The target is the YlxP-like protein from Thermincola, and the binder is a nanobody, a single antibody domain of 124 residues. Both sequences are numbered sequentially along the chain, not by an antibody scheme.

Target sequence: MFVGICSVDIHIPWARSLKDKRQELKGIIDKLKNRFNVSVAEVAAQDFWQHAVLGISTVSASADLTRQTLQKAVDYIEENANVEVVDFNIEVL

Starting binder: QVQLVESGGGLVQTGDSLRLSCAASGRTDGIIEEGWFRQAPGKERELVAAIHPKDGKTYYADFAKGRFTISRDNAKNMLYLRMSSLKPEDTAVYYCAALYRSGTGGMDEYNLYWGQGTQVTVSS

The starting design sat across a strand surface and the neighboring loop of the target, residues Ala45 to Gln50. From CDR1, the binder's Ile32 packed on target His51, while Glu33 hydrogen-bonded His51 and packed on it and on Phe48. From CDR2, Ala50 lay on Phe48, His52 on His11, and Tyr59 on Trp49 and Gln50, with its side chain also hydrogen-bonding their backbone. From CDR3, Leu99 packed on Ala45, Tyr110 on Ala44 and Val53, and Leu112 on Phe48, while Arg101 formed salt bridges with Asp9 and Asp87. Framework residues Phe37, Leu47 and Ala61 completed the contact around Asp47, Phe48 and Trp49.

Every structure and every verdict on binding here is a computed prediction; none has been tested at the bench. Each variant was built on the incumbent, the best design so far, which gave way only to a variant predicted to be better.

## Variant 1: Glu33Ser and Met107Gly

Glu33, in CDR1, held His51 by a hydrogen bond and packed on Phe48. Met107, in CDR3, only grazed target Ile5 and Leu93. With Glu33Ser and Met107Gly in place, the incumbent was predicted to be by far the better binder, and it stayed. The variant's pose was too uncertain to read new contacts. Serine is shorter and uncharged, so loss of the glutamate's hold on His51 is a likely reason, though the two edits were not separated.

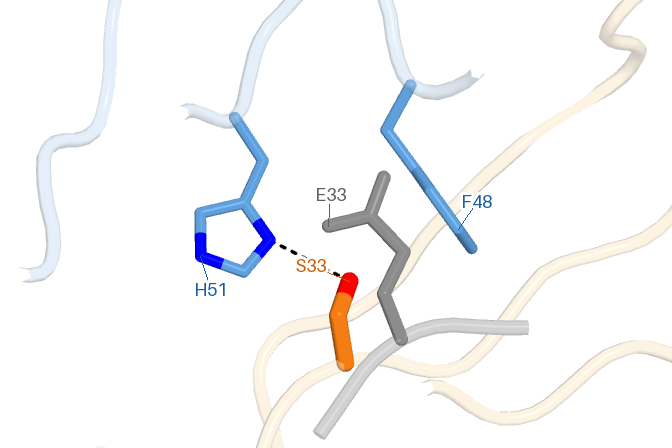
Close-up of Glu33Ser, with the old side chain in gray, the new one in orange, and target residues Phe48 and His51 in blue. The close-ups each come from a single predicted structure, whose polar contacts are dashed; a bond that most other predictions lack is treated as absent in the text.

## Variant 2: Ile32Val and Gly105Asn

Ile32, in CDR1, packed on His51. Gly105, in CDR3, lay lightly against target Ser7, Asn89 and Glu91. The variant was predicted to match the incumbent, which was kept. Val32 still packed on His51, plausibly because valine is also greasy and only slightly smaller. Asn105 found no lasting partner on the target, although the binder's Asp108 now packed on Asn89.

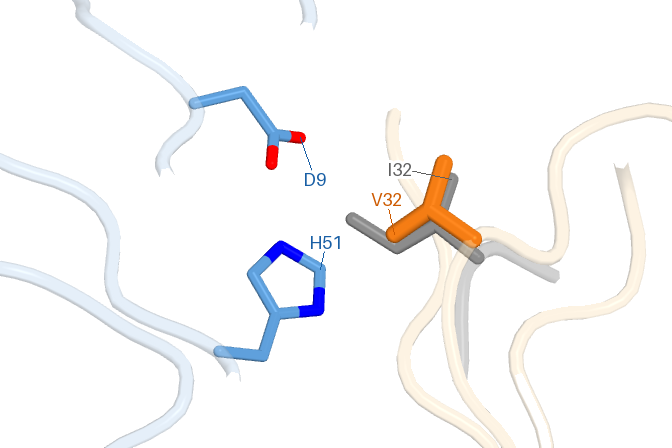
Close-up of Ile32Val beside target residues Asp9 and His51.

## Variant 3: Tyr59Met and Tyr110Phe

Tyr59, at the end of CDR2, packed on Trp49 and Gln50 and hydrogen-bonded their backbone. Tyr110, in CDR3, packed on Ala44 and Val53. The variant carrying Tyr59Met and Tyr110Phe was expected to bind less well than the incumbent, which remained. Met59 kept the packing but not the hydrogen bonds, which its side chain cannot replace; that may explain the loss. Phe110 still packed on Ala44 and Val53, and reached Val43. Elsewhere, Arg101 lost its salt bridge with Asp9, so blame cannot be assigned to one edit.

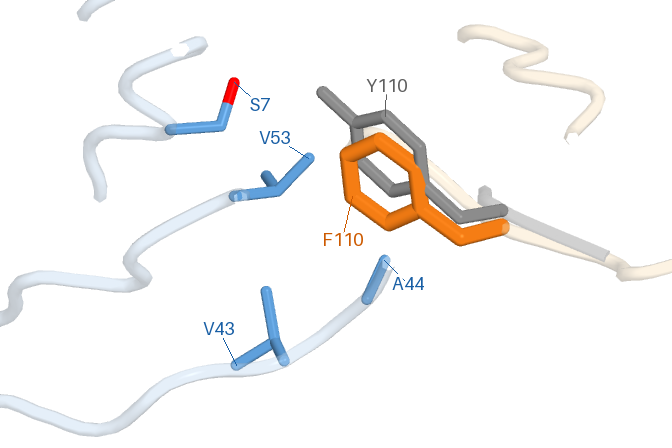
Close-up of Tyr110Phe with target residues Ser7, Val43, Ala44 and Val53.

## Variant 4: Ala50Thr and Tyr59Pro

Ala50, in CDR2, packed on Phe48, and Tyr59 had the same role on Trp49 and Gln50 as before. Together, Ala50Thr and Tyr59Pro were thought to leave the binder less able to hold the target, so the incumbent stood. Thr50 still packed on Phe48, but Pro59 touched only Gln50. Proline's side chain has no polar group to restore the lost hydrogen bonds, a probable contributor. The binder's Asp55 also came close to target Glu84, a pairing of like charges.

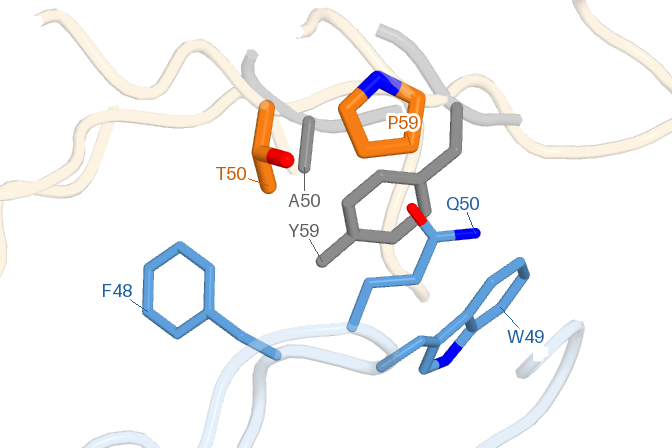
Close-up of Tyr59Pro and Ala50Thr around target residues Phe48, Trp49 and Gln50.

## Variant 5: Glu33Asn and Gly35Ile

Glu33 again supplied the hydrogen bond to His51 and the packing on Phe48. Gly35, also in CDR1, brushed Phe48. Given Glu33Asn and Gly35Ile, predicted binding was greatly diminished, and the incumbent was retained. No trustworthy pose emerged. Asparagine is polar but carries no charge, so the missing negative charge may matter; the bulk of isoleucine in place of glycine could equally have contributed.

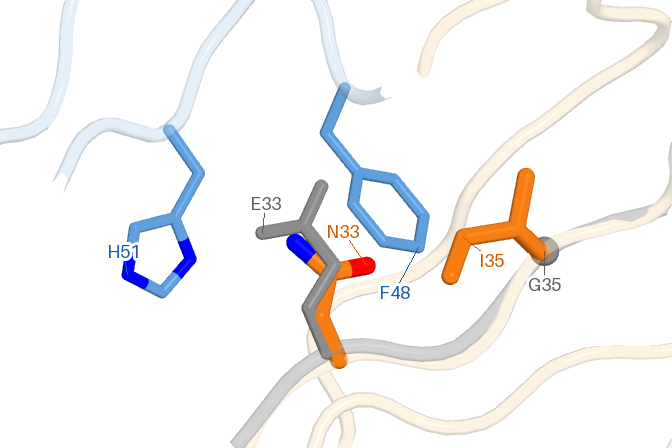
Close-up of Glu33Asn and Gly35Ile, laid onto the earlier design's pose, with target residues Phe48 and His51.

## Variant 6: His52Asn and Met107Val

His52, in CDR2, packed on target His11, while Met107 made its slight contact with Ile5 and Leu93. The verdict on His52Asn with Met107Val was a predicted step back from the incumbent, which kept its place. The new contacts could not be read with confidence. Asparagine is smaller than histidine and lacks its aromatic ring, so weaker packing on His11 is a reasonable guess.

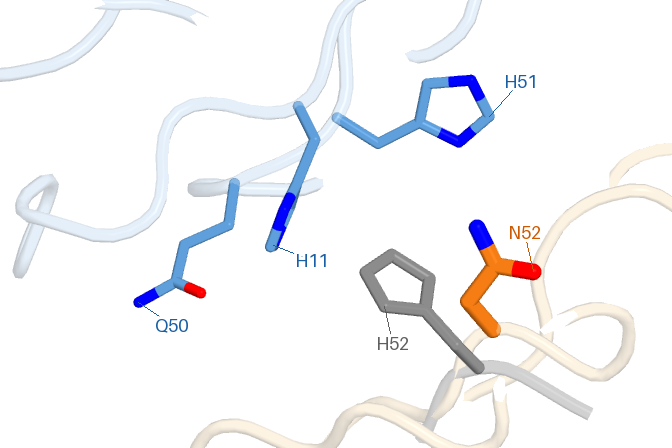
Close-up of His52Asn near target residues His11, Gln50 and His51.

## Variant 7: Glu33Arg and Gly106Arg

Glu33 faced Phe48 and His51 as before. Gly106, in CDR3, skimmed Ile5, Asn89, Ile90 and Glu91. If both arginines went in, the incumbent was predicted to outperform the result by a wide margin, and it was not replaced. The predicted pose was again unreliable. Glu33Arg reverses the charge beside His51, which probably did not suit a spot where glutamate had been bonded, but Gly106Arg also added a large side chain.

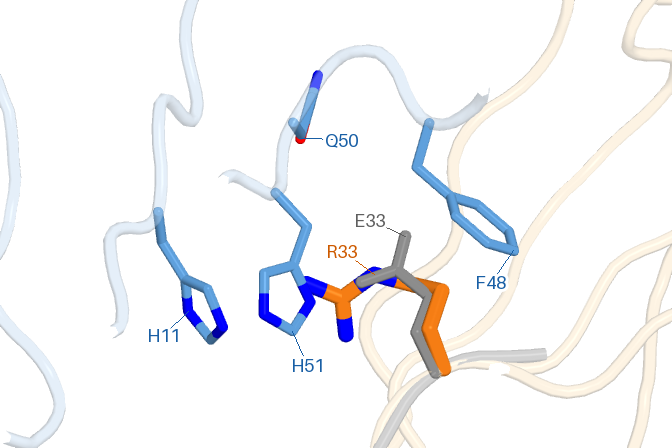
Close-up of Glu33Arg, laid onto the earlier design's pose, with target residues His11, Phe48, Gln50 and His51.

## Variant 8: Ile32Leu and Glu33Leu

These CDR1 neighbors both met His51: Ile32 by packing, Glu33 by packing and a hydrogen bond. Glu33 also covered Phe48. The binder bearing Ile32Leu and Glu33Leu was predicted to stick to the target far less well than the incumbent, which carried on. Its placement was too doubtful to list contacts. Leu33 can offer neither charge nor a side-chain hydrogen bond, the likeliest weakness.

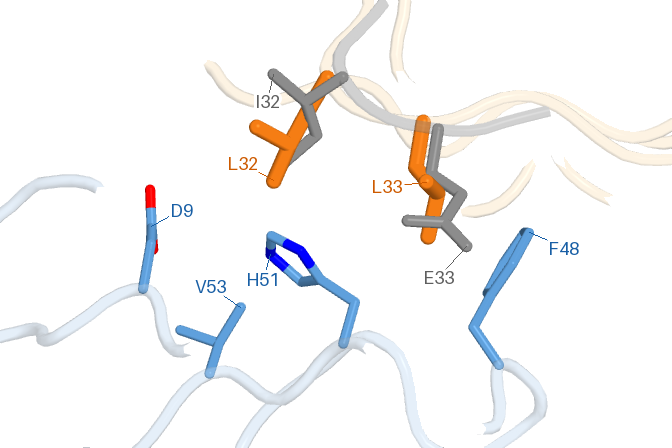
Close-up of Glu33Leu and Ile32Leu with target residues Asp9, Phe48, His51 and Val53.

## Variant 9: Ile32Pro and Tyr110Arg

Ile32 packed on His51, and Tyr110 on Ala44 and Val53. The variant with Ile32Pro and Tyr110Arg was predicted to be much less able to bind, leaving the incumbent in place. Nothing firm could be said about its contacts. A charged arginine is a poor match for greasy Ala44 and Val53, while proline could have disturbed the CDR1 loop; the pair does not show which mattered more.

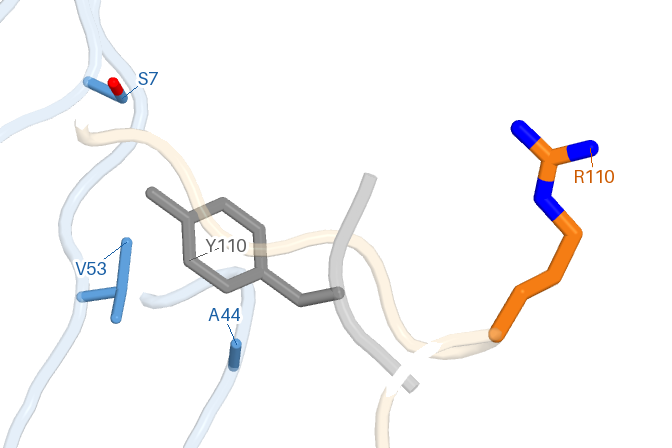
Close-up of Tyr110Arg, laid onto the earlier design's pose, with target residues Ser7, Ala44 and Val53.

## Variant 10: Tyr59Gln and Tyr110Trp

Tyr59 held Trp49 and Gln50, and Tyr110 rested on Ala44 and Val53. With Tyr59Gln and Tyr110Trp, binding would be expected to fall sharply, and the incumbent was kept. The pose was not dependable. Glutamine is polar but has no aromatic ring to lay on Trp49, and tryptophan is bulkier than tyrosine; either change could have hurt.

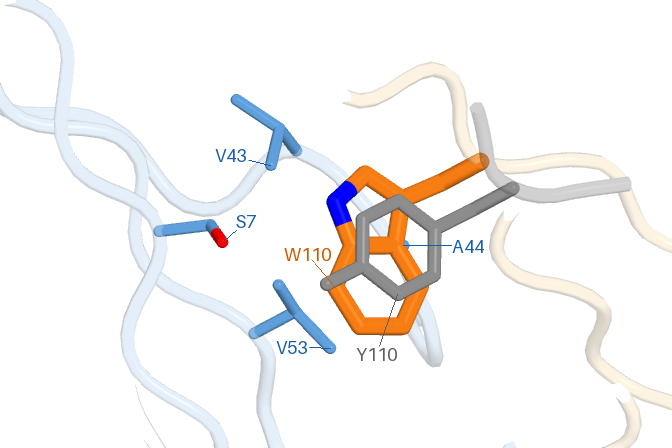
Close-up of Tyr110Trp with target residues Ser7, Val43, Ala44 and Val53.

## Variant 11: Ile32Leu and Tyr110Asp

Once more the contacts at stake were Ile32 on His51 and Tyr110 on Ala44 and Val53. The incumbent was predicted to remain the better binder than the variant with Ile32Leu and Tyr110Asp, so it stayed. No clear set of contacts came through. Aspartate is small and charged, and probably could not replace tyrosine's packing on two greasy residues.

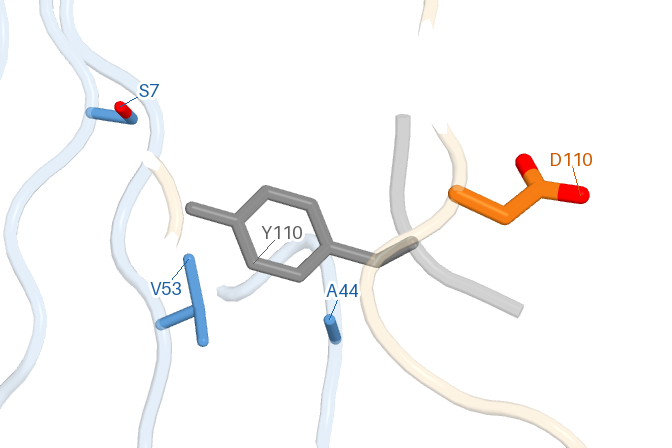
Close-up of Tyr110Asp with target residues Ser7, Ala44 and Val53.

## Variant 12: Gly105Ser and Met107Gly

Both residues lay in CDR3 and made only light contact: Gly105 with Ser7, Asn89 and Glu91, and Met107 with Ile5 and Leu93. The pair, Gly105Ser and Met107Gly, was predicted to improve on the incumbent, and both edits were carried forward. Ser105 merely grazed Glu91, but the backbones of Gly106 and Gly107 now hydrogen-bonded Glu91. Losing the methionine side chain may have let the loop come closer, though the edits were not tested apart.

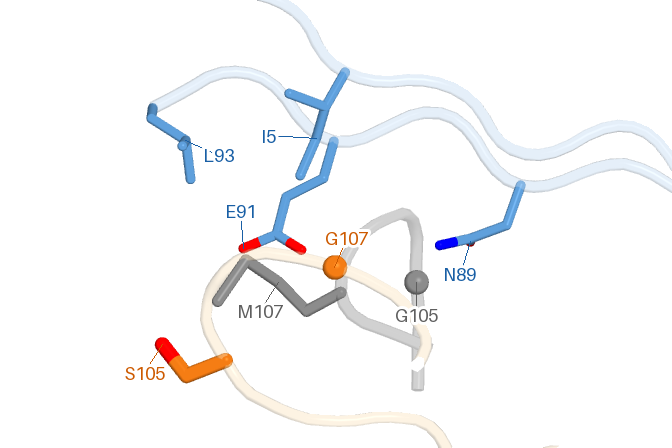
Close-up of Met107Gly and Gly105Ser with target residues Ile5, Asn89, Glu91 and Leu93.

## Variant 13: Gly35Leu and His52Tyr

Gly35 brushed Phe48. In the new incumbent, His52 hydrogen-bonded His11 and packed on both His11 and Gln50. The binder bearing Gly35Leu and His52Tyr was predicted to hold the target much less well, and the incumbent went on unchanged. Its pose could not be trusted. Tyrosine keeps an aromatic ring but is larger than histidine, and leucine adds bulk where there was none, so crowding is one possible cause.

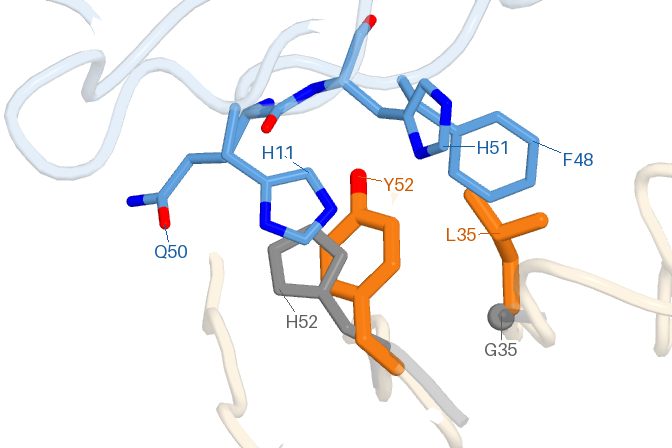
Close-up of His52Tyr and Gly35Leu, laid onto the earlier design's pose, with target residues His11, Phe48, Gln50 and His51.

## Variant 14: Glu34Met and Gly103Arg

Glu34, in CDR1, lightly touched Phe48; Gly103, in CDR3, had no lasting contact. Glu34Met and Gly103Arg were thought to leave the binder better able to bind the target, and this variant became the incumbent. Arg103 formed a salt bridge with Asp87 and packed on Asn89, an attraction of opposite charges that probably helped. Met34 still only touched Phe48. Asp108 now hydrogen-bonded and packed on Asn89, and Tyr110 hydrogen-bonded Asp9, while the backbone bonds to Glu91 and the packing of His52 on Gln50 were lost.

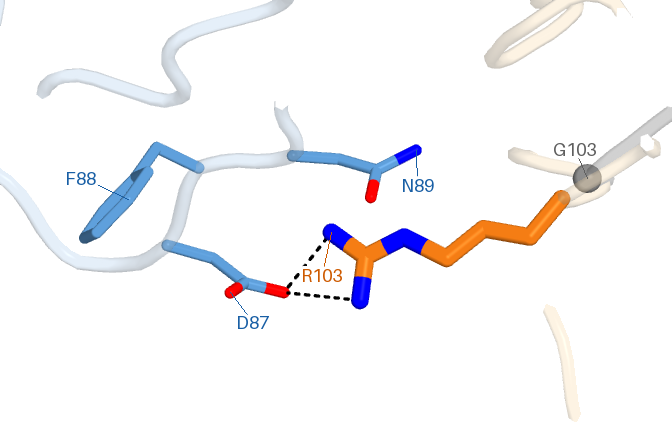
Close-up of Gly103Arg with target residues Asp87, Phe88 and Asn89.

## Variant 15: Thr104Asp and Gly106Ser

Both sites were in CDR3, with Thr104 grazing Glu91 and Gly106 grazing Ile5 and Leu93. Given Thr104Asp and Gly106Ser, predicted binding was improved, and both edits joined the incumbent. The contacts explain little of this: Asp104 only skimmed Asn89 and Glu91, and Ser106 touched the same residues as the glycine had. His52 packed on Gln50 again.

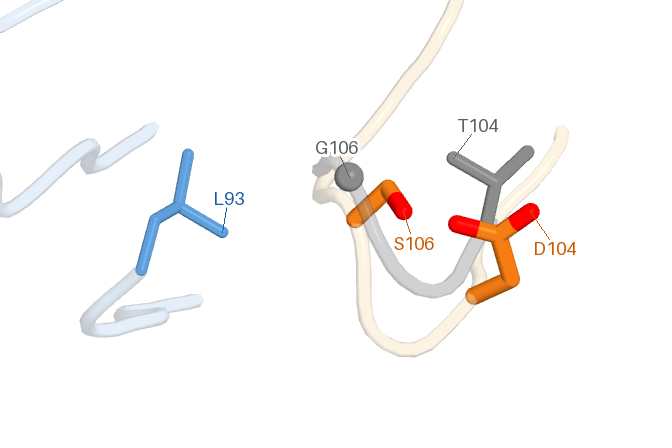
Close-up of Gly106Ser and Thr104Asp with target residue Leu93.

## Variant 16: Glu33Arg and Met34Leu

Glu33 still hydrogen-bonded His51 and packed on it and Phe48, with Met34 lightly against Phe48. Were Glu33Arg and Met34Leu adopted, the incumbent would be predicted to be far the better binder; it was retained. The pose was unclear. As in the earlier arginine variant, the reversed charge near His51 is the plausible fault, since Met34Leu swaps one greasy side chain for another.

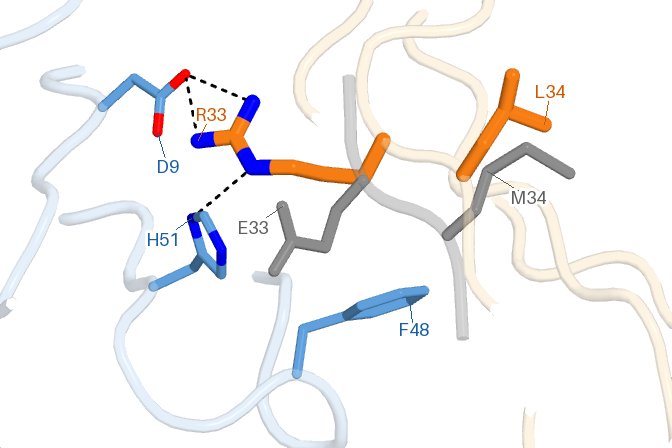
Close-up of Glu33Arg and Met34Leu with target residues Asp9, Phe48 and His51.

## Variant 17: Leu99Ile and Ser106Phe

Leu99, in CDR3, packed on Ala45, and Ser106 grazed Ile5 and Leu93. The variant with Leu99Ile and Ser106Phe was a large predicted regression, and the incumbent held. Ile99 kept Ala45 and added Phe48, Phe106 gained nothing over serine, and Lys57 formed a salt bridge with Glu84. Against that, Arg101 lost its salt bridge with Asp9, and His52 its packing on Gln50. The lost charge pairing may have counted, but the contacts do not fully account for so large a drop.

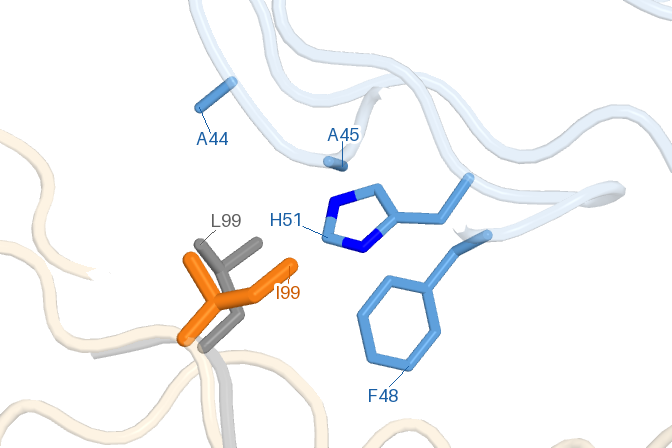
Close-up of Leu99Ile with target residues Ala44, Ala45, Phe48 and His51.

## Variant 18: Gly107His and Asp108Leu

Gly107 lay lightly against Ile5, Asn89 and Glu91, while Asp108, beside it in CDR3, hydrogen-bonded and packed on Ser7 and Asn89. Gly107His and Asp108Leu were predicted to leave a much poorer binder than the incumbent, which was not displaced. His107 hydrogen-bonded Glu91, and Leu108 packed on Phe88 and Asn89. But leucine cannot make the polar bonds that aspartate had made, a likely cost, and Arg103 no longer packed on Asn89.

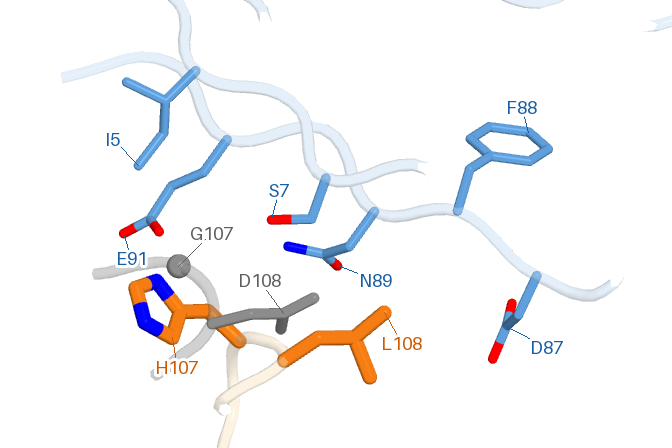
Close-up of Asp108Leu and Gly107His with target residues Ile5, Ser7, Asp87, Phe88, Asn89 and Glu91.

## The final design

The best design overall was the incumbent from variant 15, carrying Glu34Met, Gly103Arg, Thr104Asp, Gly105Ser, Gly106Ser and Met107Gly. It was predicted to bind far better than the starting design, with a confidently predicted interface.

Final binder: QVQLVESGGGLVQTGDSLRLSCAASGRTDGIIEMGWFRQAPGKERELVAAIHPKDGKTYYADFAKGRFTISRDNAKNMLYLRMSSLKPEDTAVYYCAALYRSRDSSGDEYNLYWGQGTQVTVSS

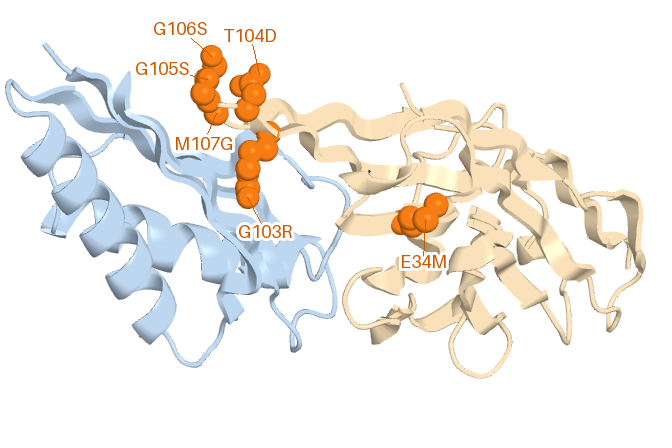
The whole final complex, with the target in pale blue, the binder in pale orange, and the side chains that differ from the start as orange spheres.

## What this target wants from a binder

The predictions favor a glutamate at binder position 33, facing target His51 and Phe48. Serine, asparagine, leucine and arginine all fared much worse there, though always alongside another edit. Next to it, position 32 wants a greasy side chain: valine was tolerated, while leucine and proline appeared only in losing pairs.

Tyrosine looks best at 59, where it combines packing on Trp49 with hydrogen bonds to the loop's backbone, and at 110, against Ala44 and Val53. No replacement at either site did better, but none was tried alone. Histidine at 52 and leucine at 99 also look worth keeping, with the same caution.

Around Asp9 and Asp87, positive charge is favored: Arg101 and Arg103 both formed salt bridges there. Aspartate at 108 suits polar Ser7 and Asn89. Between them, small residues at 105 to 107 appeared in the improved designs, whereas bulky ones at 106 or 107 appeared only in losing pairs. The things to avoid, as far as these predictions go, are losing the charge at 33, putting charge at 110, and adding bulk at 35.